# Antibody recognition of SH2 domain-containing protein 1A

Target, SH2 domain-containing protein 1A (residues unprefixed): MEKVSVYHGNISREMGEKLLSDAGKDGSYLLRDSETMPGMYCLCVLHKNLVYTYRVHQTSTGSWTAEAAPGVTRRLFRKVQNLISAYEKPNQGIATHLQHPVERTVTKIV

Starting antibody Fv (heavy chain H:, light chain L:, each numbered sequentially): VH: EVQLVESGGGVVQPGGSLRLSCAVSGFNFSEAAMHWVRQAPGKGLDWVSLISAGGDNIYYADSVKGRFTISRDSSKNSLYLQMNSLRTEDTALYYCAKHDWGEYSSGPRGIAIWGQGTMVTVSS VL: DIQMTQSPSSLSASVGDRVTITCRASQSVEFYLNWYQQKPGKAPKLLIYVFNRLQSGVPSRFSGSGSGTDFTLTISSLQPEDFATYYCQQEWNYPYTFGPGTKVDIK

Predicted starting complex, target first:
Amino acid sequence: MEKVSVYHGNISREMGEKLLSDAGKDGSYLLRDSETMPGMYCLCVLHKNLVYTYRVHQTSTGSWTAEAAPGVTRRLFRKVQNLISAYEKPNQGIATHLQHPVERTVTKIV
Amino acid sequence: EVQLVESGGGVVQPGGSLRLSCAVSGFNFSEAAMHWVRQAPGKGLDWVSLISAGGDNIYYADSVKGRFTISRDSSKNSLYLQMNSLRTEDTALYYCAKHDWGEYSSGPRGIAIWGQGTMVTVSS
Amino acid sequence: DIQMTQSPSSLSASVGDRVTITCRASQSVEFYLNWYQQKPGKAPKLLIYVFNRLQSGVPSRFSGSGSGTDFTLTISSLQPEDFATYYCQQEWNYPYTFGPGTKVDIK
Repeated sequence: MEKVSVYHGNISREMGEKLLSDAGKDGSYLLRDSETMPGMYCLCVLHKNLVYTYRVHQTSTGSWTAEAAPGVTRRLFRKVQNLISAYEKPNQGIATHLQHPVERTVTKIV
Repeated sequence: EVQLVESGGGVVQPGGSLRLSCAVSGFNFSEAAMHWVRQAPGKGLDWVSLISAGGDNIYYADSVKGRFTISRDSSKNSLYLQMNSLRTEDTALYYCAKHDWGEYSSGPRGIAIWGQGTMVTVSS
Repeated sequence: DIQMTQSPSSLSASVGDRVTITCRASQSVEFYLNWYQQKPGKAPKLLIYVFNRLQSGVPSRFSGSGSGTDFTLTISSLQPEDFATYYCQQEWNYPYTFGPGTKVDIK
């Protein structure tokens, strides 16, 4: 996770929404820790000025998945980067496809 | 208020056909995944089928594949189950049910809303 | 297909008792395990989803725990309205499957 540029760590839901709102582009997205489920992540996507949140987790076999709506086929990915790439394509079962990464800012140590 | 009303049950001989209907009101039907679940008299719950909100994804229990067809008609707010080649083991109360899903937050939330069921009896 | 089992198949208990029901899956369902309550002549009622989350309107005496293949429903202090049959159900893989049920009767 630390190598994923859009992963912001344990930022709050409110901070994640602020970062997406500040970016302002439809399809802006980031990953953060889940506040309510330890060891799980939230993929957050801005669409029509609303933030849609999808829980992402690693399964017991080591694969990565995002929670899918009922009837949508659950997809398993070897790496979280593969998951992100798959959802960059339109019509993959999320509110809008991933278009504009909101990357974590690395603060330079003075 | 949310309502699911099943109809179309009855008594039929083995090999016969029935079409179950479920009239839906009180929510946006086009946005909901729907189930059929059955329960034989004195027995447990037996999942039958699911159709996705858009109608594009359909799943069946192994025991009904090839014989049952789930469908939906958003213009009529109705869910259907076409049952062909009926067997005595298909005798059950058939429930129409709605799957819960968060509008802005993903995650399965179980089968939260159930109808009262319609009885299907297959006997020779 | 994922087979679900429940233990015990039935039990007798008194009002105020702590009741524990177990559910086992033939393979991991991760945390995608739901619990339902059903009273005679009524449709099932969702109690718990995603193994430990209470459905709106469900009393806090109900709780869920477990993960993977082993799950538990607990009623901390049984009430008269809790005499029913309880079903677990997995929604990790299709086909979805229910456990056979656990009947909780008055002693």

All structures and binding effects here were predicted, and none was measured.

## Design 1

With H:N57->S, H:G107->Q and L:F31->L, the modelled interface deteriorated. In CDR-H2, serine preserved asparagine's hydrogen bond to the G71 backbone, while the CDR-H3 glutamine only grazed R55. In CDR-L1, leucine gave up most of phenylalanine's packing on M40, and L:W92 lost T59. Reduced packing was a plausible cause, although no mutation was isolated.

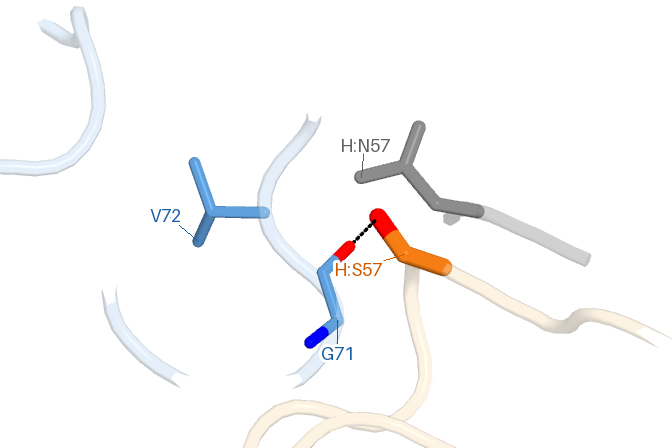
H:N57->S beside target G71 and V72, with the old side chain gray, the new one orange and target residues blue. The close-ups each come from a single predicted structure, whose polar contacts are dashed; only those that persist from model to model count as bonds in the text.

## Design 2

L:W92->Y, in CDR-L3, was disfavored by the calculation. Tyrosine retained the packing and backbone hydrogen bond to R74 but no longer reached T59. Nearby hydrogen bonds also shifted, with L:Y32 trading E67 for R74. Tryptophan's larger ring system seemed better suited to spanning T59 and R74.

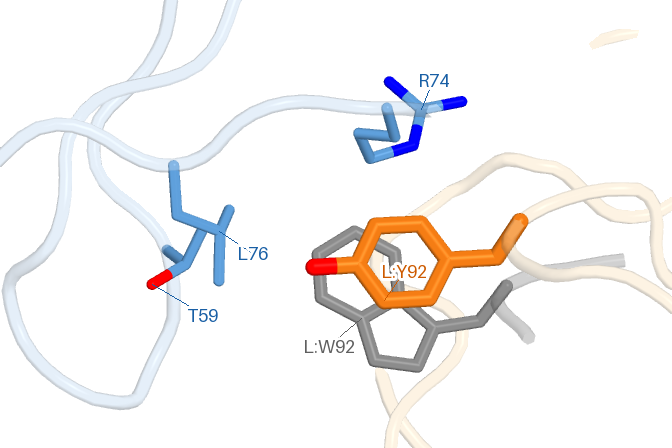
L:W92->Y with target T59, R74 and L76.

## Design 3

H:S106->Q, H:P108->S and L:F51->A together improved the modelled interface and became the incumbent. Glutamine kept the backbone pairing with T53 and exchanged Y54 packing for a backbone hydrogen bond to R55. Where proline had rested on E67, serine's backbone bonded to both R55 and E67. Replacing proline frees an amide NH, which may have helped CDR-H3 settle here. Position L:51 lacked stable contact before and after, but L:V50 gained packing on R55, as did H:W101 on E67.

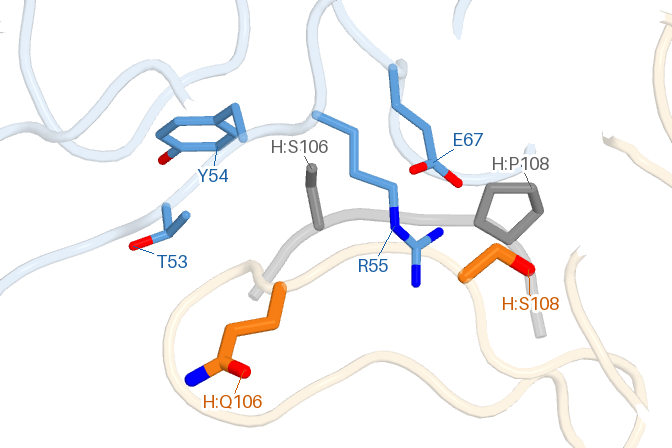
H:S106->Q and H:P108->S with target T53, Y54, R55 and E67.

## Design 4

The calculation disfavored H:G107->K, L:Y49->G and L:E91->F. The lysine and the framework glycine lost their predecessors' faint contacts near R55. Phenylalanine removed a negative charge beside E67 and bonded to R74 through its backbone. However, H:Y104 and H:Q106 both unpaired from T53, and H:S108 released R55, suggesting that CDR-H3 had slipped off the target strand.

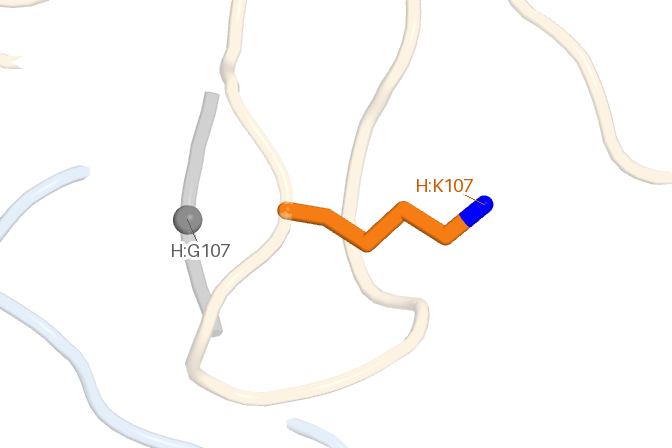
H:G107->K, with the old binder overlaid on the new pose and no target residue near enough to draw.

## Design 5

Combining H:S105->T, H:Q106->H and L:E91->N made the modelled interface deteriorate. Threonine lost serine's packing on Y54. Histidine lay against Y52 and Y54 and stayed paired with T53, but dropped the bond to R55. Asparagine removed the like charge near E67 and made a backbone bond to R74, while neighboring L:W92 lost T59. The gains apparently failed to cover the losses.

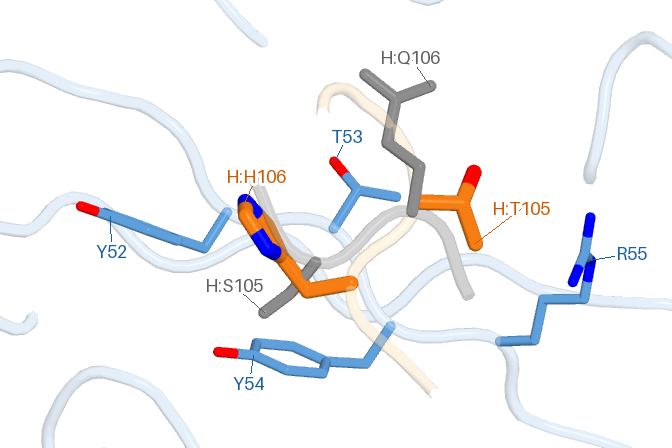
H:Q106->H and H:S105->T with target Y52, T53, Y54 and R55.

## Design 6

H:N57->Y, H:H99->S and L:F31->Y were strongly disfavored by the calculation. The substituted sites looked well engaged: H:Y57 added V72 to its G71 contact, H:S99 still touched P70, and L:Y31 exchanged M37 for H57 while hydrogen-bonding to E67. The damage may have lain along CDR-H3, where H:Y104 unpaired from T53, H:S108 lost R55 and H:W101 left E67.

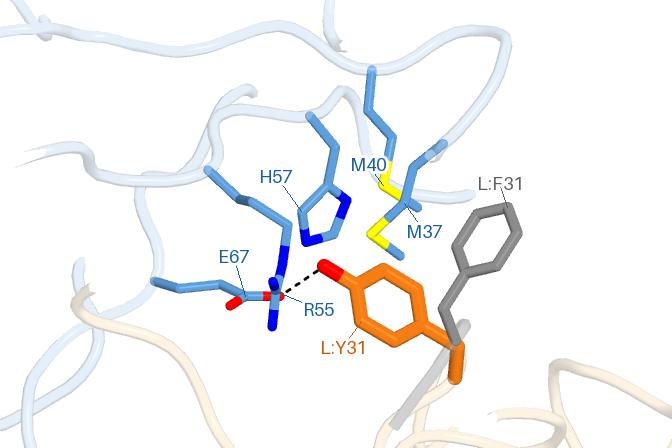
L:F31->Y with target M37, M40, R55, H57 and E67.

## Design 7

After H:S105->G, L:Y32->N and L:R53->N, the modelled interface was essentially unchanged. Each shorter residue surrendered contacts: Y54 at H:105, H57 and E67 at L:32, and most of T36 at L:53. Neighbors appeared to compensate, as L:E30 and L:F31 took over H57 and L:N52 bonded to the T36 backbone. The incumbent stayed.

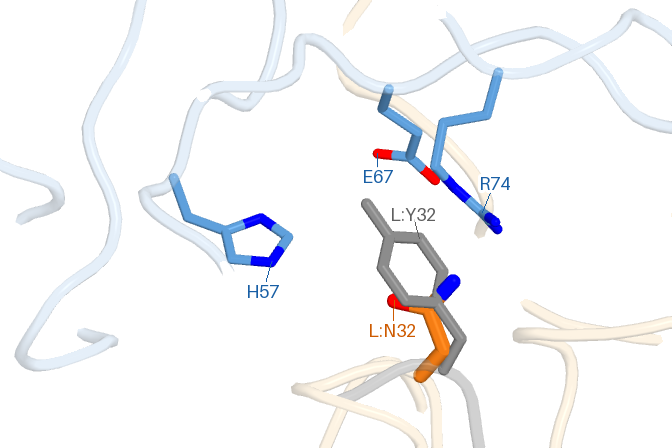
L:Y32->N with target H57, E67 and R74.

## Design 8

The calculation was indifferent to H:N57->T, which was not retained. Threonine touched G71 as asparagine had and added a hydrogen bond to its backbone, but H:Y59 lost its own bond there. One donor had apparently replaced another.

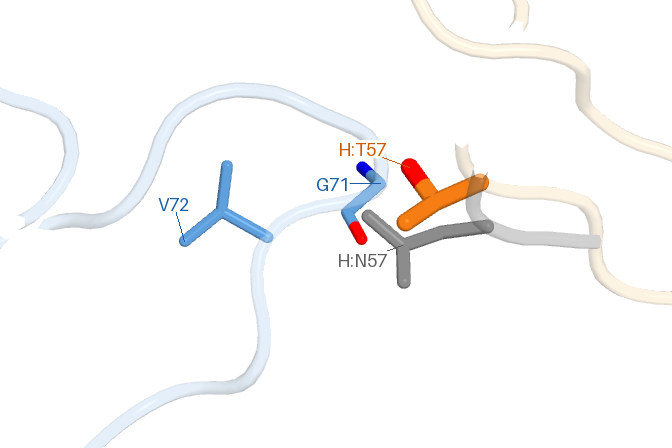
H:N57->T with target G71 and V72.

## Design 9

With H:W101->F, H:Q106->Y and L:E91->R, the modelled interface deteriorated sharply. Tryptophan had covered E67 through P70, whereas phenylalanine found no lasting contact. Tyrosine lay on Y54 and A69 without glutamine's backbone bonds, and H:Y104 also unpaired from T53. Arginine formed a salt bridge with E67 but approached the positive R55. The new ion pair probably could not offset the disruption of CDR-H3.

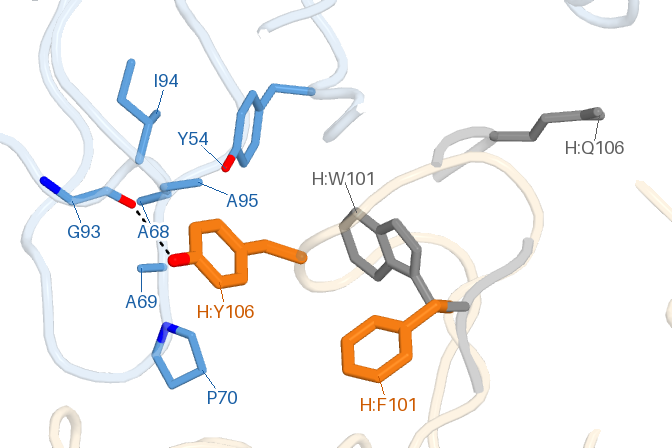
H:Q106->Y and H:W101->F, with the old binder overlaid on the new pose, beside target Y54, A68, A69, P70, G93, I94 and A95.

## Design 10

H:E31->K was favored by the calculation and entered the incumbent. Neither glutamate nor lysine at this CDR-H1 position contacted the target consistently. The charge reversal was the only change, but the contacts did not explain its benefit.

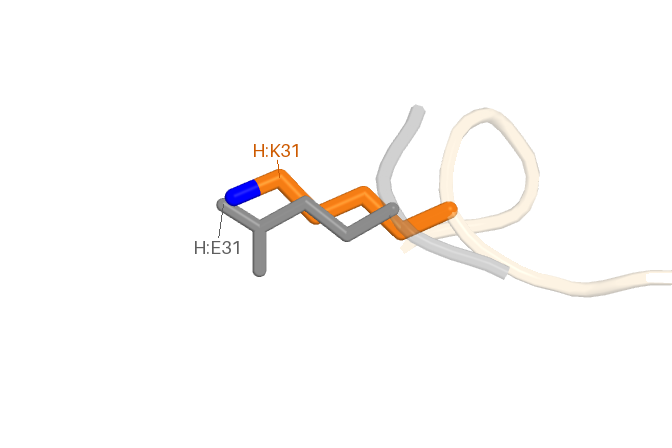
H:E31->K, with no target residue near enough to draw.

## Design 11

The modelled interface deteriorated with H:G54->N, H:E103->Q and L:E91->A. Position H:54 remained clear of the target, and H:103 merely brushed Y52 in either form. Alanine removed the like charge beside E67 and grazed R74, while L:Y94 gained packing on G71. Nothing in these contacts accounted for the decline.

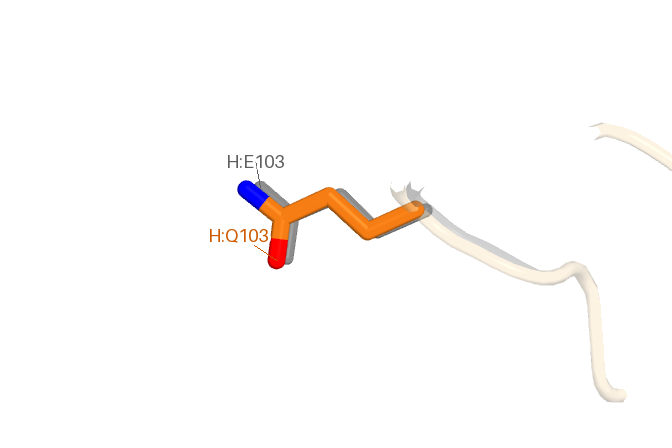
H:E103->Q, with no target residue near enough to draw.

## Design 12

H:L50->F, L:F31->L and L:Y94->Q caused a large deterioration in the modelled interface. Phenylalanine extended leucine's P70 contact to G71, while H:N57 and H:Y59 shifted from G71 toward V72, perhaps crowded by the ring. Glutamine preserved tyrosine's bond to the G71 backbone. Leucine at L:31 lost M37 and scarcely reached M40, offering another possible cause.

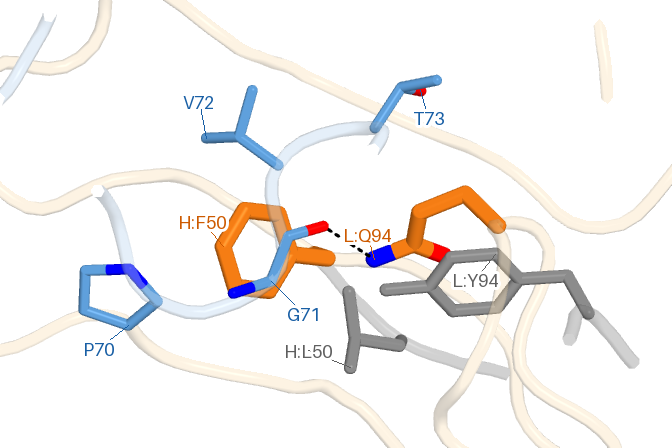
H:L50->F and L:Y94->Q with target P70, G71, V72 and T73.

## Design 13

The calculation favored H:D100->N, H:A112->G and L:R53->T, and all three joined the incumbent. Neither CDR-H3 position held the target before or after. In CDR-L2, threonine gave up arginine's T36 packing but removed a positive charge near R55. L:N52 gained a hydrogen bond to the T36 backbone, and L:N93 gained one to R74. Relief of repulsion may have contributed, although design 7 had removed the same arginine, among other changes, without net benefit.

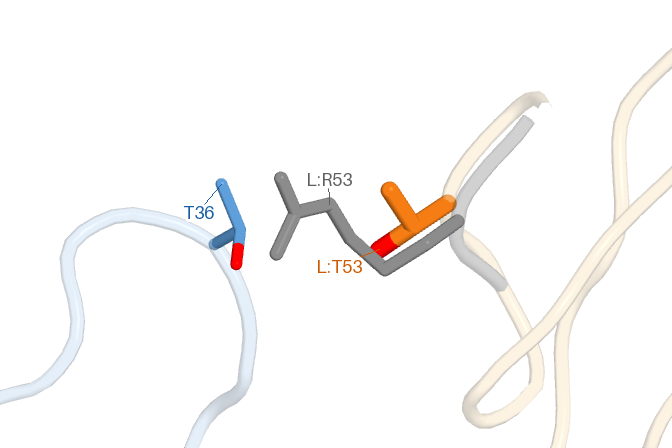
L:R53->T with target T36.

## Design 14

H:Q106->S, H:S108->E and L:V29->I were disfavored by the calculation. Serine lost glutamine's T53 pairing and Y54 packing, and glutamate kept neither backbone bond to R55 or E67. H:Y104 also released Y52 and T53, while L:29 stayed out of contact. Since serine at H:106 had paired with T53 in the starting antibody, repulsion between the new glutamate and E67 was a reasonable, unproven suspect.

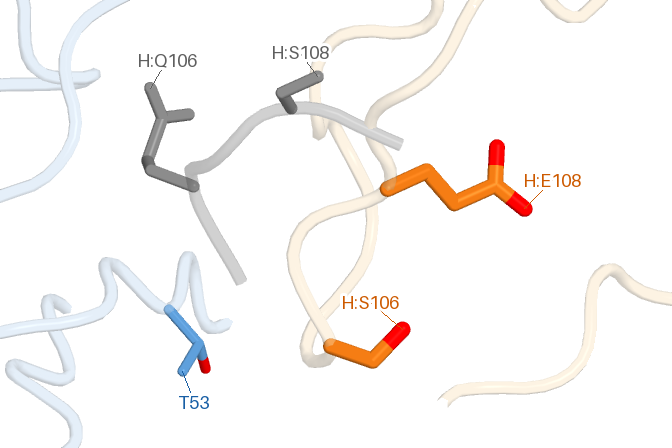
H:Q106->S and H:S108->E, with the old binder overlaid on the new pose, beside target T53.

## Design 15

H:S105->T, H:Q106->R and L:Y94->R left the modelled interface about level, so the incumbent remained. Threonine hydrogen-bonded to R13, where serine had only brushed T53. Arginine at H:106 kept the T53 pairing and Y54 packing and added Y52, but arginine at L:94 lost the bond to G71. These changes may have cancelled.

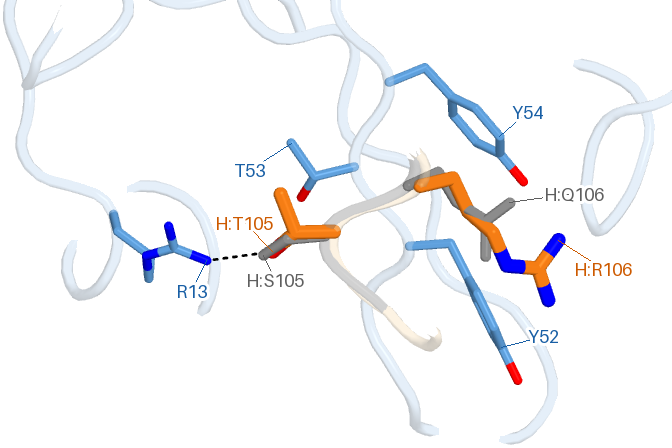
H:Q106->R and H:S105->T with target R13, Y52, T53 and Y54.

## What the predictions favored

Design 13 was best overall, with a confidently predicted interface much improved over the start. It carried H:E31->K, H:D100->N, H:S106->Q, H:P108->S, H:A112->G, L:F51->A and L:R53->T.

Final antibody: VH: EVQLVESGGGVVQPGGSLRLSCAVSGFNFSKAAMHWVRQAPGKGLDWVSLISAGGDNIYYADSVKGRFTISRDSSKNSLYLQMNSLRTEDTALYYCAKHNWGEYSQGSRGIGIWGQGTMVTVSS VL: DIQMTQSPSSLSASVGDRVTITCRASQSVEFYLNWYQQKPGKAPKLLIYVANTLQSGVPSRFSGSGSGTDFTLTISSLQPEDFATYYCQQEWNYPYTFGPGTKVDIK

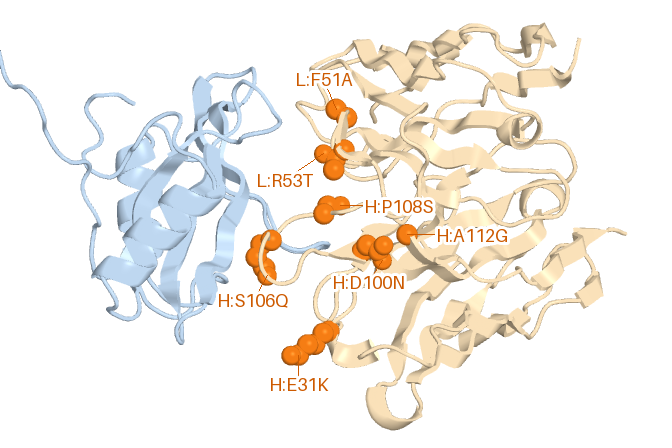
The final complex, with the target pale blue, the binder pale orange and side chains that differ from the start as orange spheres.

The predictions favored CDR-H3 lying along the target strand, with the backbones of H:Y104 and H:Q106 paired to T53 and that of H:S108 bonded to R55 and E67. Every design that lost the H:Y104 pairing fared worse. Tyrosine at H:104 covered target L50 and Y52, a long polar side chain suited H:106, and the best designs had small, neutral serine at H:108.

Aromatic residues supplied much of the surrounding packing: H:W101 over E67 through P70, L:W92 across T59 and R74, and L:F31 against M37 and M40. Target P70 was enclosed by H:A33, H:L50 and H:H99, while H:Y59 and L:Y94 hydrogen-bonded to the G71 backbone. Asparagine or threonine served equally at H:57, and lysine was preferred to glutamate at H:31 for reasons the contacts left open.

Tyrosine at L:92 was disfavored on its own. Evidence from combined mutations also argued against shrinking H:W101 or L:F31, enlarging H:L50 or H:G107, and placing glutamate at H:108. Despite the like charge between L:E91 and target E67, no design that replaced this glutamate improved, so the predictions favored preserving backbone pairing and broad packing over correcting that charge.